User: What is the target?

Expert: It is sporulation initiation phosphotransferase F, a bacterial signalling protein.

User: Here are the sequences.

Target: MKRILVVEDDNSLSVLLRLIMKVQQEDWDVSSAATGVEALSQVEKFHPDLILLDIMMPEMDGLEVARRLHGDERYKDQKIVILSALNDAETQRKAKEAGVLEYWTKPISPDELREGMLRVLGPEEGDLL

Starting minibinder, 83 residues: MSKLEKKFEKALKEFKKLAKKVGKSNPEKRKKYKSIYDEMKELFDSLRDPKNEKSPEEKAYILKQLYILVMKAIKEAKRLLAQ

Predicted complex (target, then binder):
């Protein structure tokens, strides 16, 4: 069972992302946060195997979330993937410096999301029993 | 409304019935299947809300994904119930 935290302030997109994951992968347990502050709290409570993280959020953006997590010894190895509408080289460089595994650009298809998730989480279990 | 909306609404009603059956035969899956139904319903209802300011293109994309997902969920629920 892999635990996935989706951090996204647009409620419709957050729901769609969770549905794409829940329906296509029985062994993923998906939770969400709508803000950077909520994301930090959920990391402590939910212990995600992967965070799918938007950058553009009010108050605490996703780059700051990534920096805070990876600056904390408890979470320095936290797997983080960025999913953002921003695609400029400076933002991608800052994400790499913050230690994110990959940077994905919105919009993303359900198949691209599933395949990307499988790649960063490692081999998927076979059938769900 | 659109043909896709009618197809999705029909499929969602079917999934609701299957999800209840899955929750009875597989209690450990009850919460997840209820969550899937509730979230699909919530998102579908939001697409039909006159106050929804998303573009027609964005609404159509979301509905198309919802239909694909509900059909996948129906198939998996039927597979579990056939075990």
């Amino acid at each position: 069972m892999k635990r996935i935290l989706v951090v996204e302030d647009d409620n419709s997109l957050s729901v769609l992302l969770r549905l794409i994951m829940k329906v296509q992968q029985e062994d993923w347990d998906v939770s969400s946060a709508a803000t950077g502050v909520e994301a930090l709290s959920q990391v402590e409570k939910f212990h995600p195997d992967l965070i799918l993280l938007d950058i553009m959020m009010p108050e605490m953006d996703g780059l700051e979330v990534a920096r805070r997590l990876h600056g904390d010894e408890r979470y320095k190895d936290q797997k983080i993937v960025i999913l953002s509408a921003l695609n400029d080289a400076e933002t991608q460089r800052k994400a790499k410096e913050a230690g994110v595994l990959e940077y994905w650009t919105k919009p993303i298809s359900p198949d691209e999301l599933r395949e990307g998730m499988l790649r960063v989480l490692g081999p998927e279990e076979g059938d769900l029993l | 409304m659109s043909k896709l909306e009618k197809k999705f609404e029909k499929a969602l009603k079917e999934f609701k019935k299957l999800a209840k059956k899955v929750g009875k035969s597989n209690p450990e899956k009850r919460k997840k299947y209820k969550s899937i139904y509730d979230e699909m319903k919530e998102l579908f209802d939001s697409l039909r809300d006159p106050k929804n300011e998303k573009s027609p293109e964005e609404k159509a994309y979301i509905l198309k994904q919802l239909y694909i997902l509900v059909m996948k969920a129906i198939k998996e629920a039927k597979r579990l119930l056939a075990q």

Where is the site?

Expert: The binder's second and third helices cover a hydrophobic, helical patch including target Leu16, Leu19, Ile20, Val23 and Pro110, bordered by target Asp10, Lys22 and Glu26. All structures and binding outcomes here are computed, not measured. Each design is compared with the baseline, the best so far.

User: In the model, do K32E and K54E tighten or loosen the complex?

Expert: Neither; the modelled complex holds about as well. Binder Lys32 leaves target Lys22, Lys54 loses its salt bridge to target Asp10, and both glutamates face like charges. New packing, including Glu54 against target Ser12, may compensate.

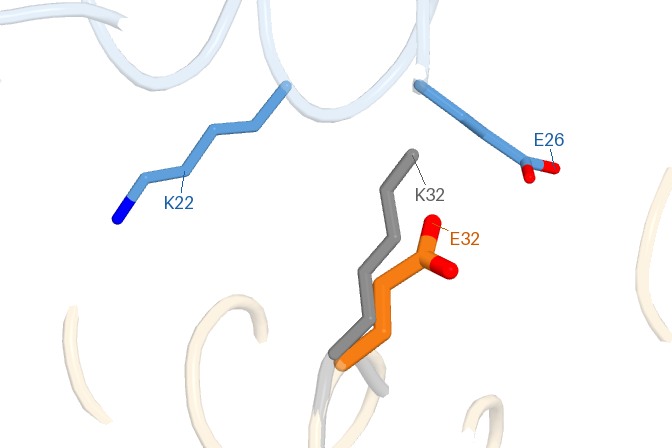
K32E near target Lys22 and Glu26, with the old side chain gray, the new orange and the target blue. These views use one predicted model apiece and draw its polar contacts as dashes; the text follows the consensus of the predictions, so the two can differ.

User: What do K32Y, E42Y and A73E do to binding?

Expert: Nothing notable; predicted binding holds steady. Binder Tyr32 hydrogen-bonds to the backbone of target Lys22, Tyr42 reaches target Asn11 and Val15, and Glu73 meets target Val23, which binder Ile36 loses. The extra contacts bring no net benefit.

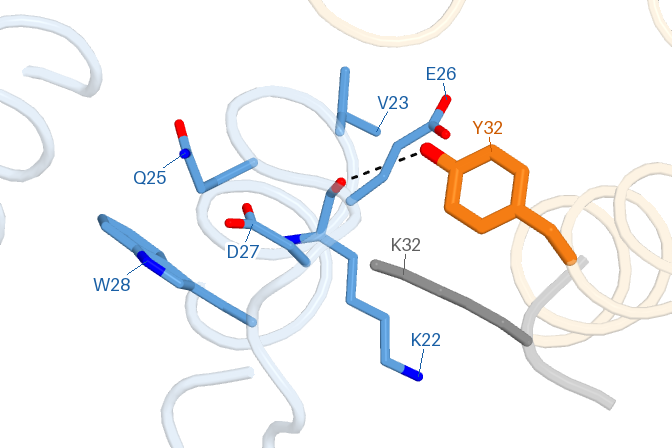
K32Y with target Lys22, Val23 and Glu26.

User: I need a binder at least as good as the baseline. Does K29L with E39L and E76D clear that bar?

Expert: Yes, it is predicted to match it. Binder Lys29 and Glu39 give up salt bridges to target Glu26, Arg18 and Lys22. Leu39 packing against target Val15, Leu19 and Lys22 may offset that, as may Asp76 no longer facing target Glu26.

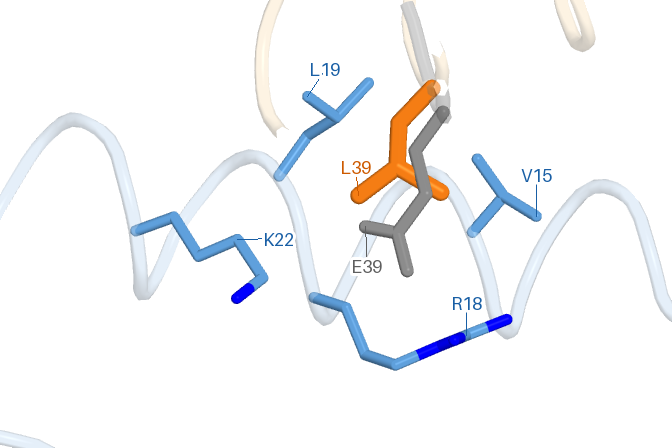
E39L with target Val15, Arg18, Leu19 and Lys22.

User: Do I36Y and E39V leave affinity intact?

Expert: No, predicted affinity drops sharply. Binder Tyr36 keeps target Val23 but swaps packing on Lys22 for a backbone hydrogen bond. Val39 loses the salt bridges, retaining only target Leu19. The ring may fit poorly where isoleucine sat, though either replacement could be responsible.

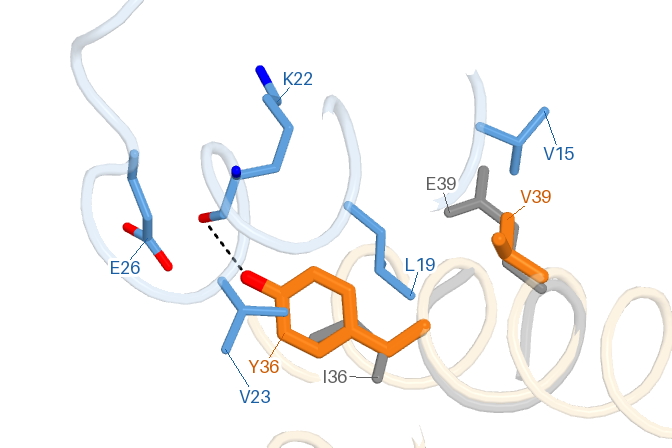
I36Y and E39V with target Leu19, Lys22 and Val23.

User: Up, down or flat: how do Y33E and E39F affect binding?

Expert: Far down, in the prediction. Binder position 33 has no lasting target contact either way, and Phe39 trades salt bridges for the same partners the tolerated leucine had. The contacts don't explain this loss.

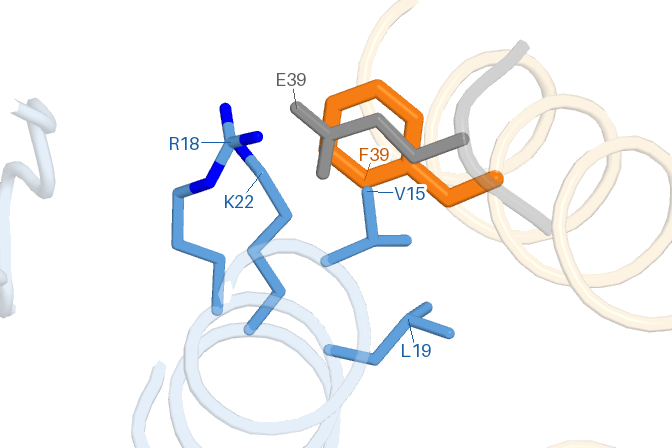
E39F with target Val15, Leu19 and Lys22.

User: Do Y33S, I62V and L66M tighten or loosen the complex?

Expert: Neither, according to the model. Binder Ser33 stays off the target, Val62 settles against target Leu16, and Met66 only grazes it. Both third-helix replacements preserve hydrophobic character, which may explain the tolerance.

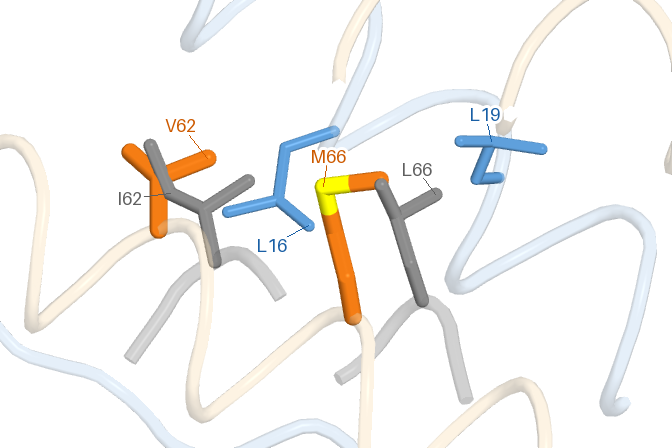
I62V and L66M with target Leu16 and Leu19.

User: What do S35D and K54N do to binding?

Expert: They strengthen predicted binding, and this design becomes the baseline. Binder Asp35 loses serine's hydrogen bond to target Lys22. In the binder's loop, Asn54 replaces a salt bridge with hydrogen bonds to target Asp10 and Ser12, while Tyr61 gains target Leu16. A short amide plausibly suits this polar edge, though its effect isn't isolated.

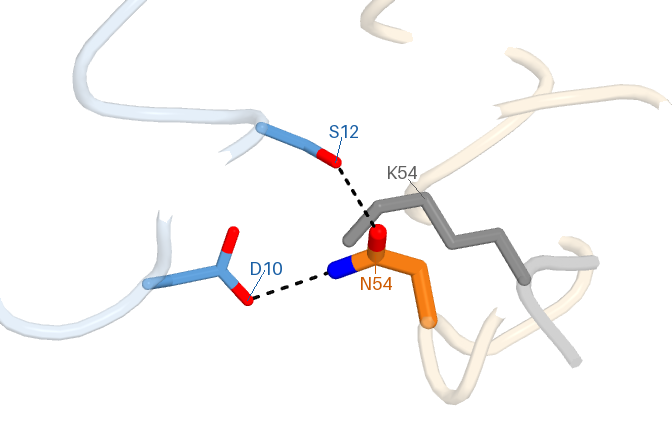
K54N with target Asp10 and Ser12.

User: Does K32E with Y61F and L66V at least match that baseline?

Expert: No, it is predicted to fall short. Binder Tyr61 lay against target Leu13, Leu16 and Pro107 and hydrogen-bonded to the Ile108 backbone; phenylalanine, lacking the hydroxyl, keeps only Pro107. Glu32 faces target Glu26's like charge, and Val66 remains marginal. These costs may add up.

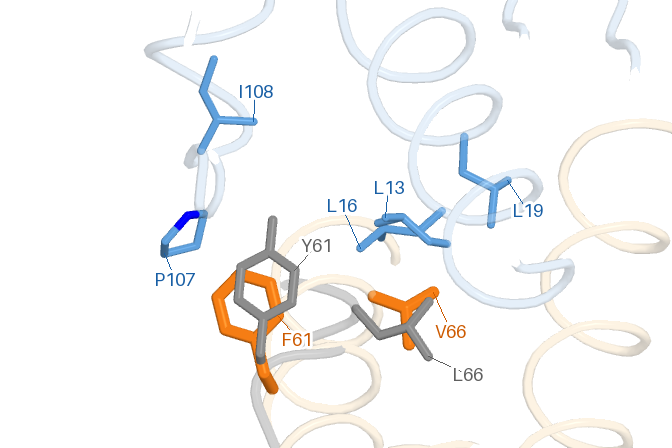
Y61F and L66V with target Leu13, Leu16, Pro107 and Ile108.

User: Do I36V, E39P and Y61L leave affinity intact?

Expert: Yes, predicted affinity is intact. Binder Val36 and Pro39 both release target Lys22, and Leu61 keeps only target Pro107. However, binder Gln65 now hydrogen-bonds to the target Ile108 backbone, perhaps standing in for the tyrosine.

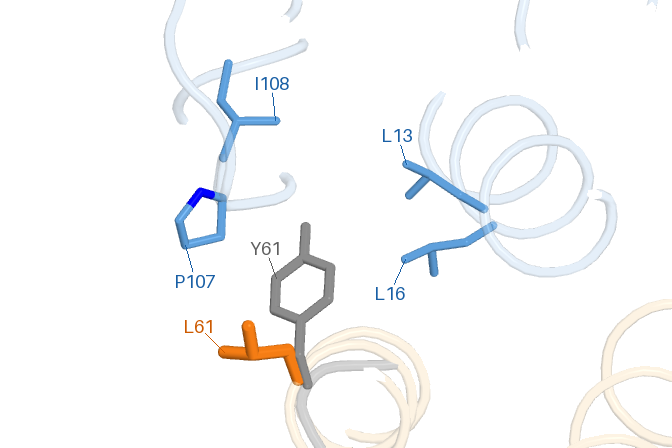
Y61L with target Leu13, Leu16, Pro107 and Ile108.

User: Up, down or flat for L43N with A73Y?

Expert: Steeply down in the model, which finds no reliable binding arrangement. Binder Leu43 covered target Ser12, Val15 and Leu16, a largely hydrophobic surface that asparagine probably suits poorly. Tyrosine might also crowd target Val23, which Ala73 only brushed.

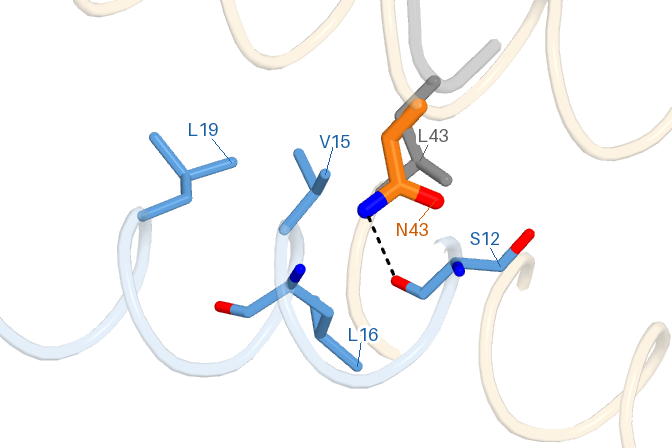
L43N with target Ser12, Val15 and Leu16.

User: Do K32L, N52M and Q65S tighten or loosen the complex?

Expert: They tighten the modelled complex, and all three join the baseline. Binder Leu32 rests against target Glu26, which lysine merely skimmed, while Met52 stays peripheral. Ser65 keeps target Leu16 and adds Pro110, and binder Tyr61 and Leu69 gain packing, although Asn54 loses target Ser12. The smaller serine may allow a closer fit.

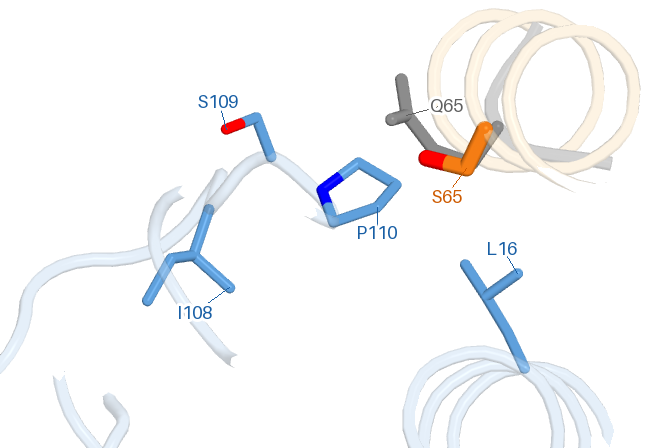
Q65S with target Leu16, Ile108 and Pro110.

User: What do E39T and M52N do to binding?

Expert: Nothing notable is predicted. Binder Thr39 keeps target Leu19 without the Lys22 salt bridge, and Asn54 regains target Ser12. Restoring Asn52 shows no evident cost, suggesting methionine contributed little to the previous gain.

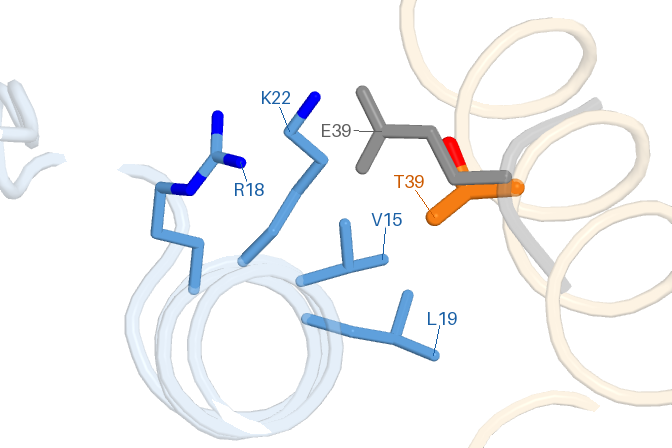
E39T with target Leu19 and Lys22.

User: Is Y33M with E39D at least as good as the baseline?

Expert: Yes, the prediction puts them level. Binder Asp39 preserves the bridge to target Lys22 and the Leu19 contact, adding Val15, so a shorter acid seems sufficient. Met33 loses only a glancing touch on target Glu26.

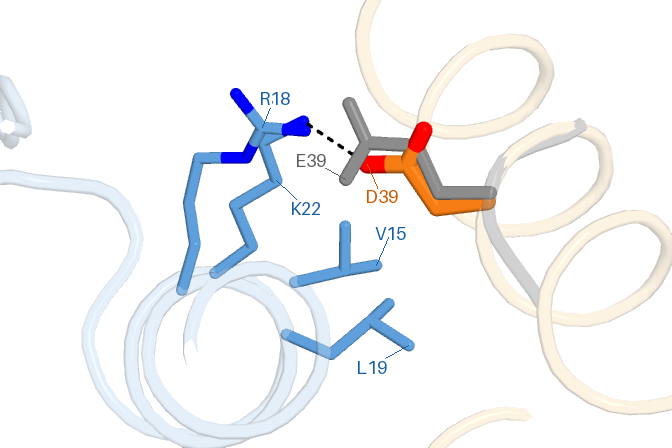
E39D with target Val15, Leu19 and Lys22.

User: Do E39Q and L69K leave affinity intact?

Expert: No, predicted affinity plummets, and no dependable pose emerges. Binder Leu69 nestled among target Leu19, Ile20, Val23, Gln24 and Pro110. Burying a charge there probably costs more than Gln39 forfeiting the bridge to target Lys22, a loss other designs tolerate.

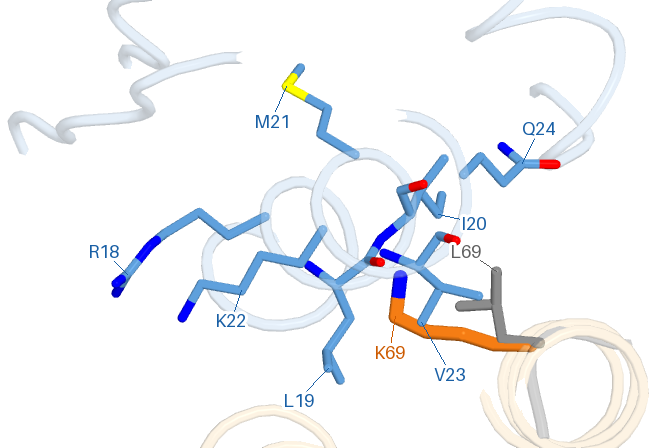
L69K, overlaid on the earlier pose, with target Leu19, Ile20 and Val23.

User: Up, down or flat for I36G, I68S and L69I?

Expert: Down, as computed. Binder Gly36 has no side chain to cover target Lys22 and Val23, Ser68 largely lets go of target Pro110, and Ile69 keeps leucine's partners except Gln24. Thinner hydrophobic packing is a likely cause.

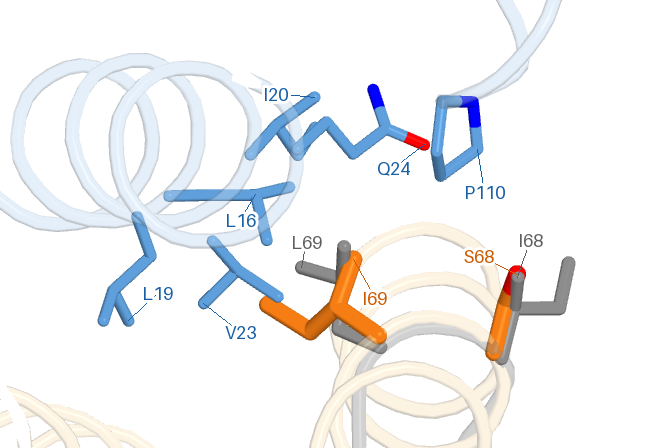
L69I and I68S with target Leu19, Ile20, Gln24 and Pro110.

User: Do E39F, Y61V and L69M tighten or loosen the complex?

Expert: They greatly loosen the modelled complex, leaving its arrangement uncertain. Binder Glu39's bridge to target Lys22, Tyr61's ring by target Pro107 and Leu69's fit against target Ile20 are all altered at once, so methionine cannot be blamed alone.

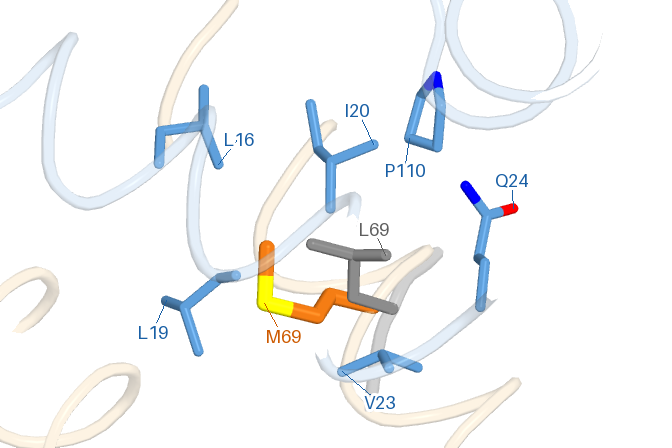
L69M, overlaid on the earlier pose, with target Leu19, Ile20 and Pro110.

User: What do E39L, L43I and L69I do to binding?

Expert: They weaken predicted binding greatly. Binder Leu39 again trades charge pairing for packing, Ile43 loses target Ser12, and Ile69 keeps all of leucine's partners. These modest changes hardly explain the drop; isoleucine's branching near the backbone may fit less well.

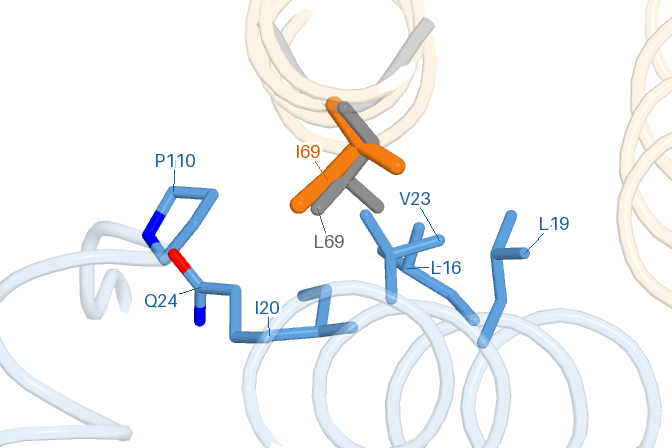
L69I with target Leu19, Ile20, Val23 and Pro110.

User: Does Y33D with L69R at least match the baseline?

Expert: No, it is predicted to fall far short, with no trustworthy pose. Binder Tyr33 only skirted target Glu26, whereas arginine would put a charge into Leu69's hydrophobic seat by target Ile20 and Val23. That seems the likelier cause, though Asp33 may contribute.

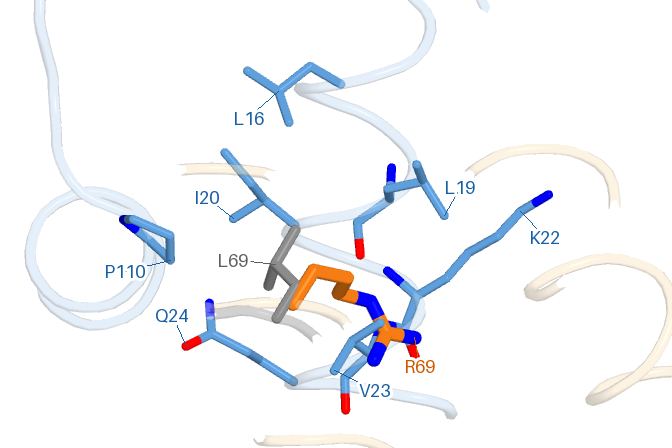
L69R, overlaid on the earlier pose, with target Leu19, Ile20 and Val23.

User: Do L32A, I36L and K72H leave affinity intact?

Expert: No, predicted affinity drops. Binder Ala32 leaves target Glu26, as does Lys29, and Leu36 loses target Lys22. Lys72 hydrogen-bonded to target Gln24 and paired with Asp111; shorter, mostly neutral histidine scarcely reaches either. Any of these losses could matter.

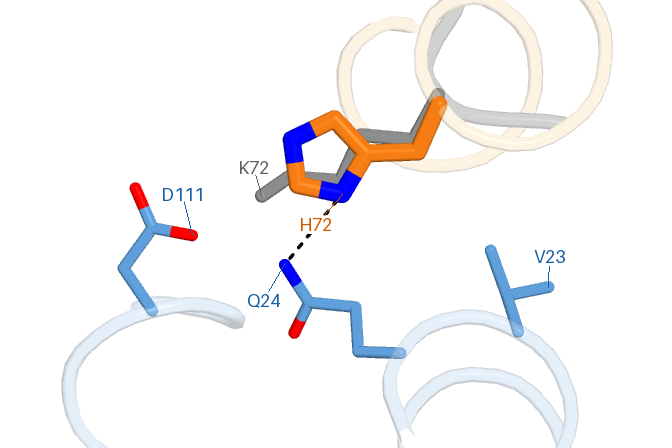
K72H with target Val23, Gln24 and Asp111.

User: Which design is best overall?

Expert: The one carrying K32L, S35D, N52M, K54N and Q65S, predicted to bind far better than the start, with a confidently modelled interface.

Sequence: MSKLEKKFEKALKEFKKLAKKVGKSNPEKRKLYKDIYDEMKELFDSLRDPKMENSPEEKAYILKSLYILVMKAIKEAKRLLAQ

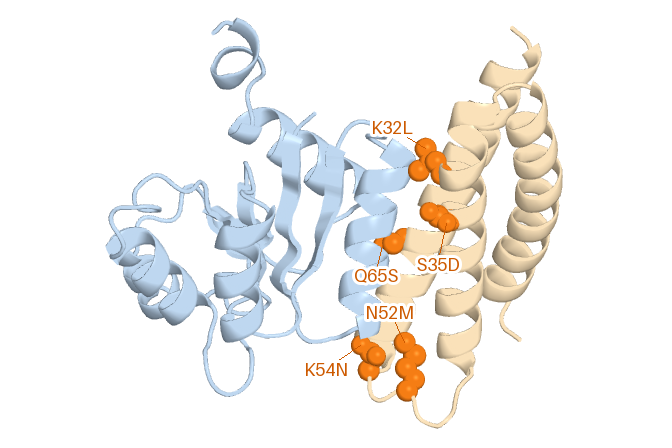
The final complex, target pale blue and binder pale orange, with changed side chains as orange spheres.

User: What does this target want from a binder?

Expert: The predictions favor a hydrophobic center: binder Leu43 on target Val15 and Leu16, Leu69 among target Leu19, Ile20 and Val23, and Ile36, Met40 and Ile68 alongside. Binder Tyr61 and a small Ser65 suit the surface around target Leu16 and Ile108.

At the rim, they favor binder Asn54 by target Asp10, Leu32 and Lys29 by target Glu26, and Lys72 by target Gln24 and Asp111. Binder position 39 accepts several side chains, acidic or not.

Because replacements come in groups, individual effects remain inferences. Still, the predictions argue against polar or charged residues at binder 43 and 69, isoleucine or methionine at 69, aromatic bulk at 36 or 39, and stripping away packing at 36 and 68.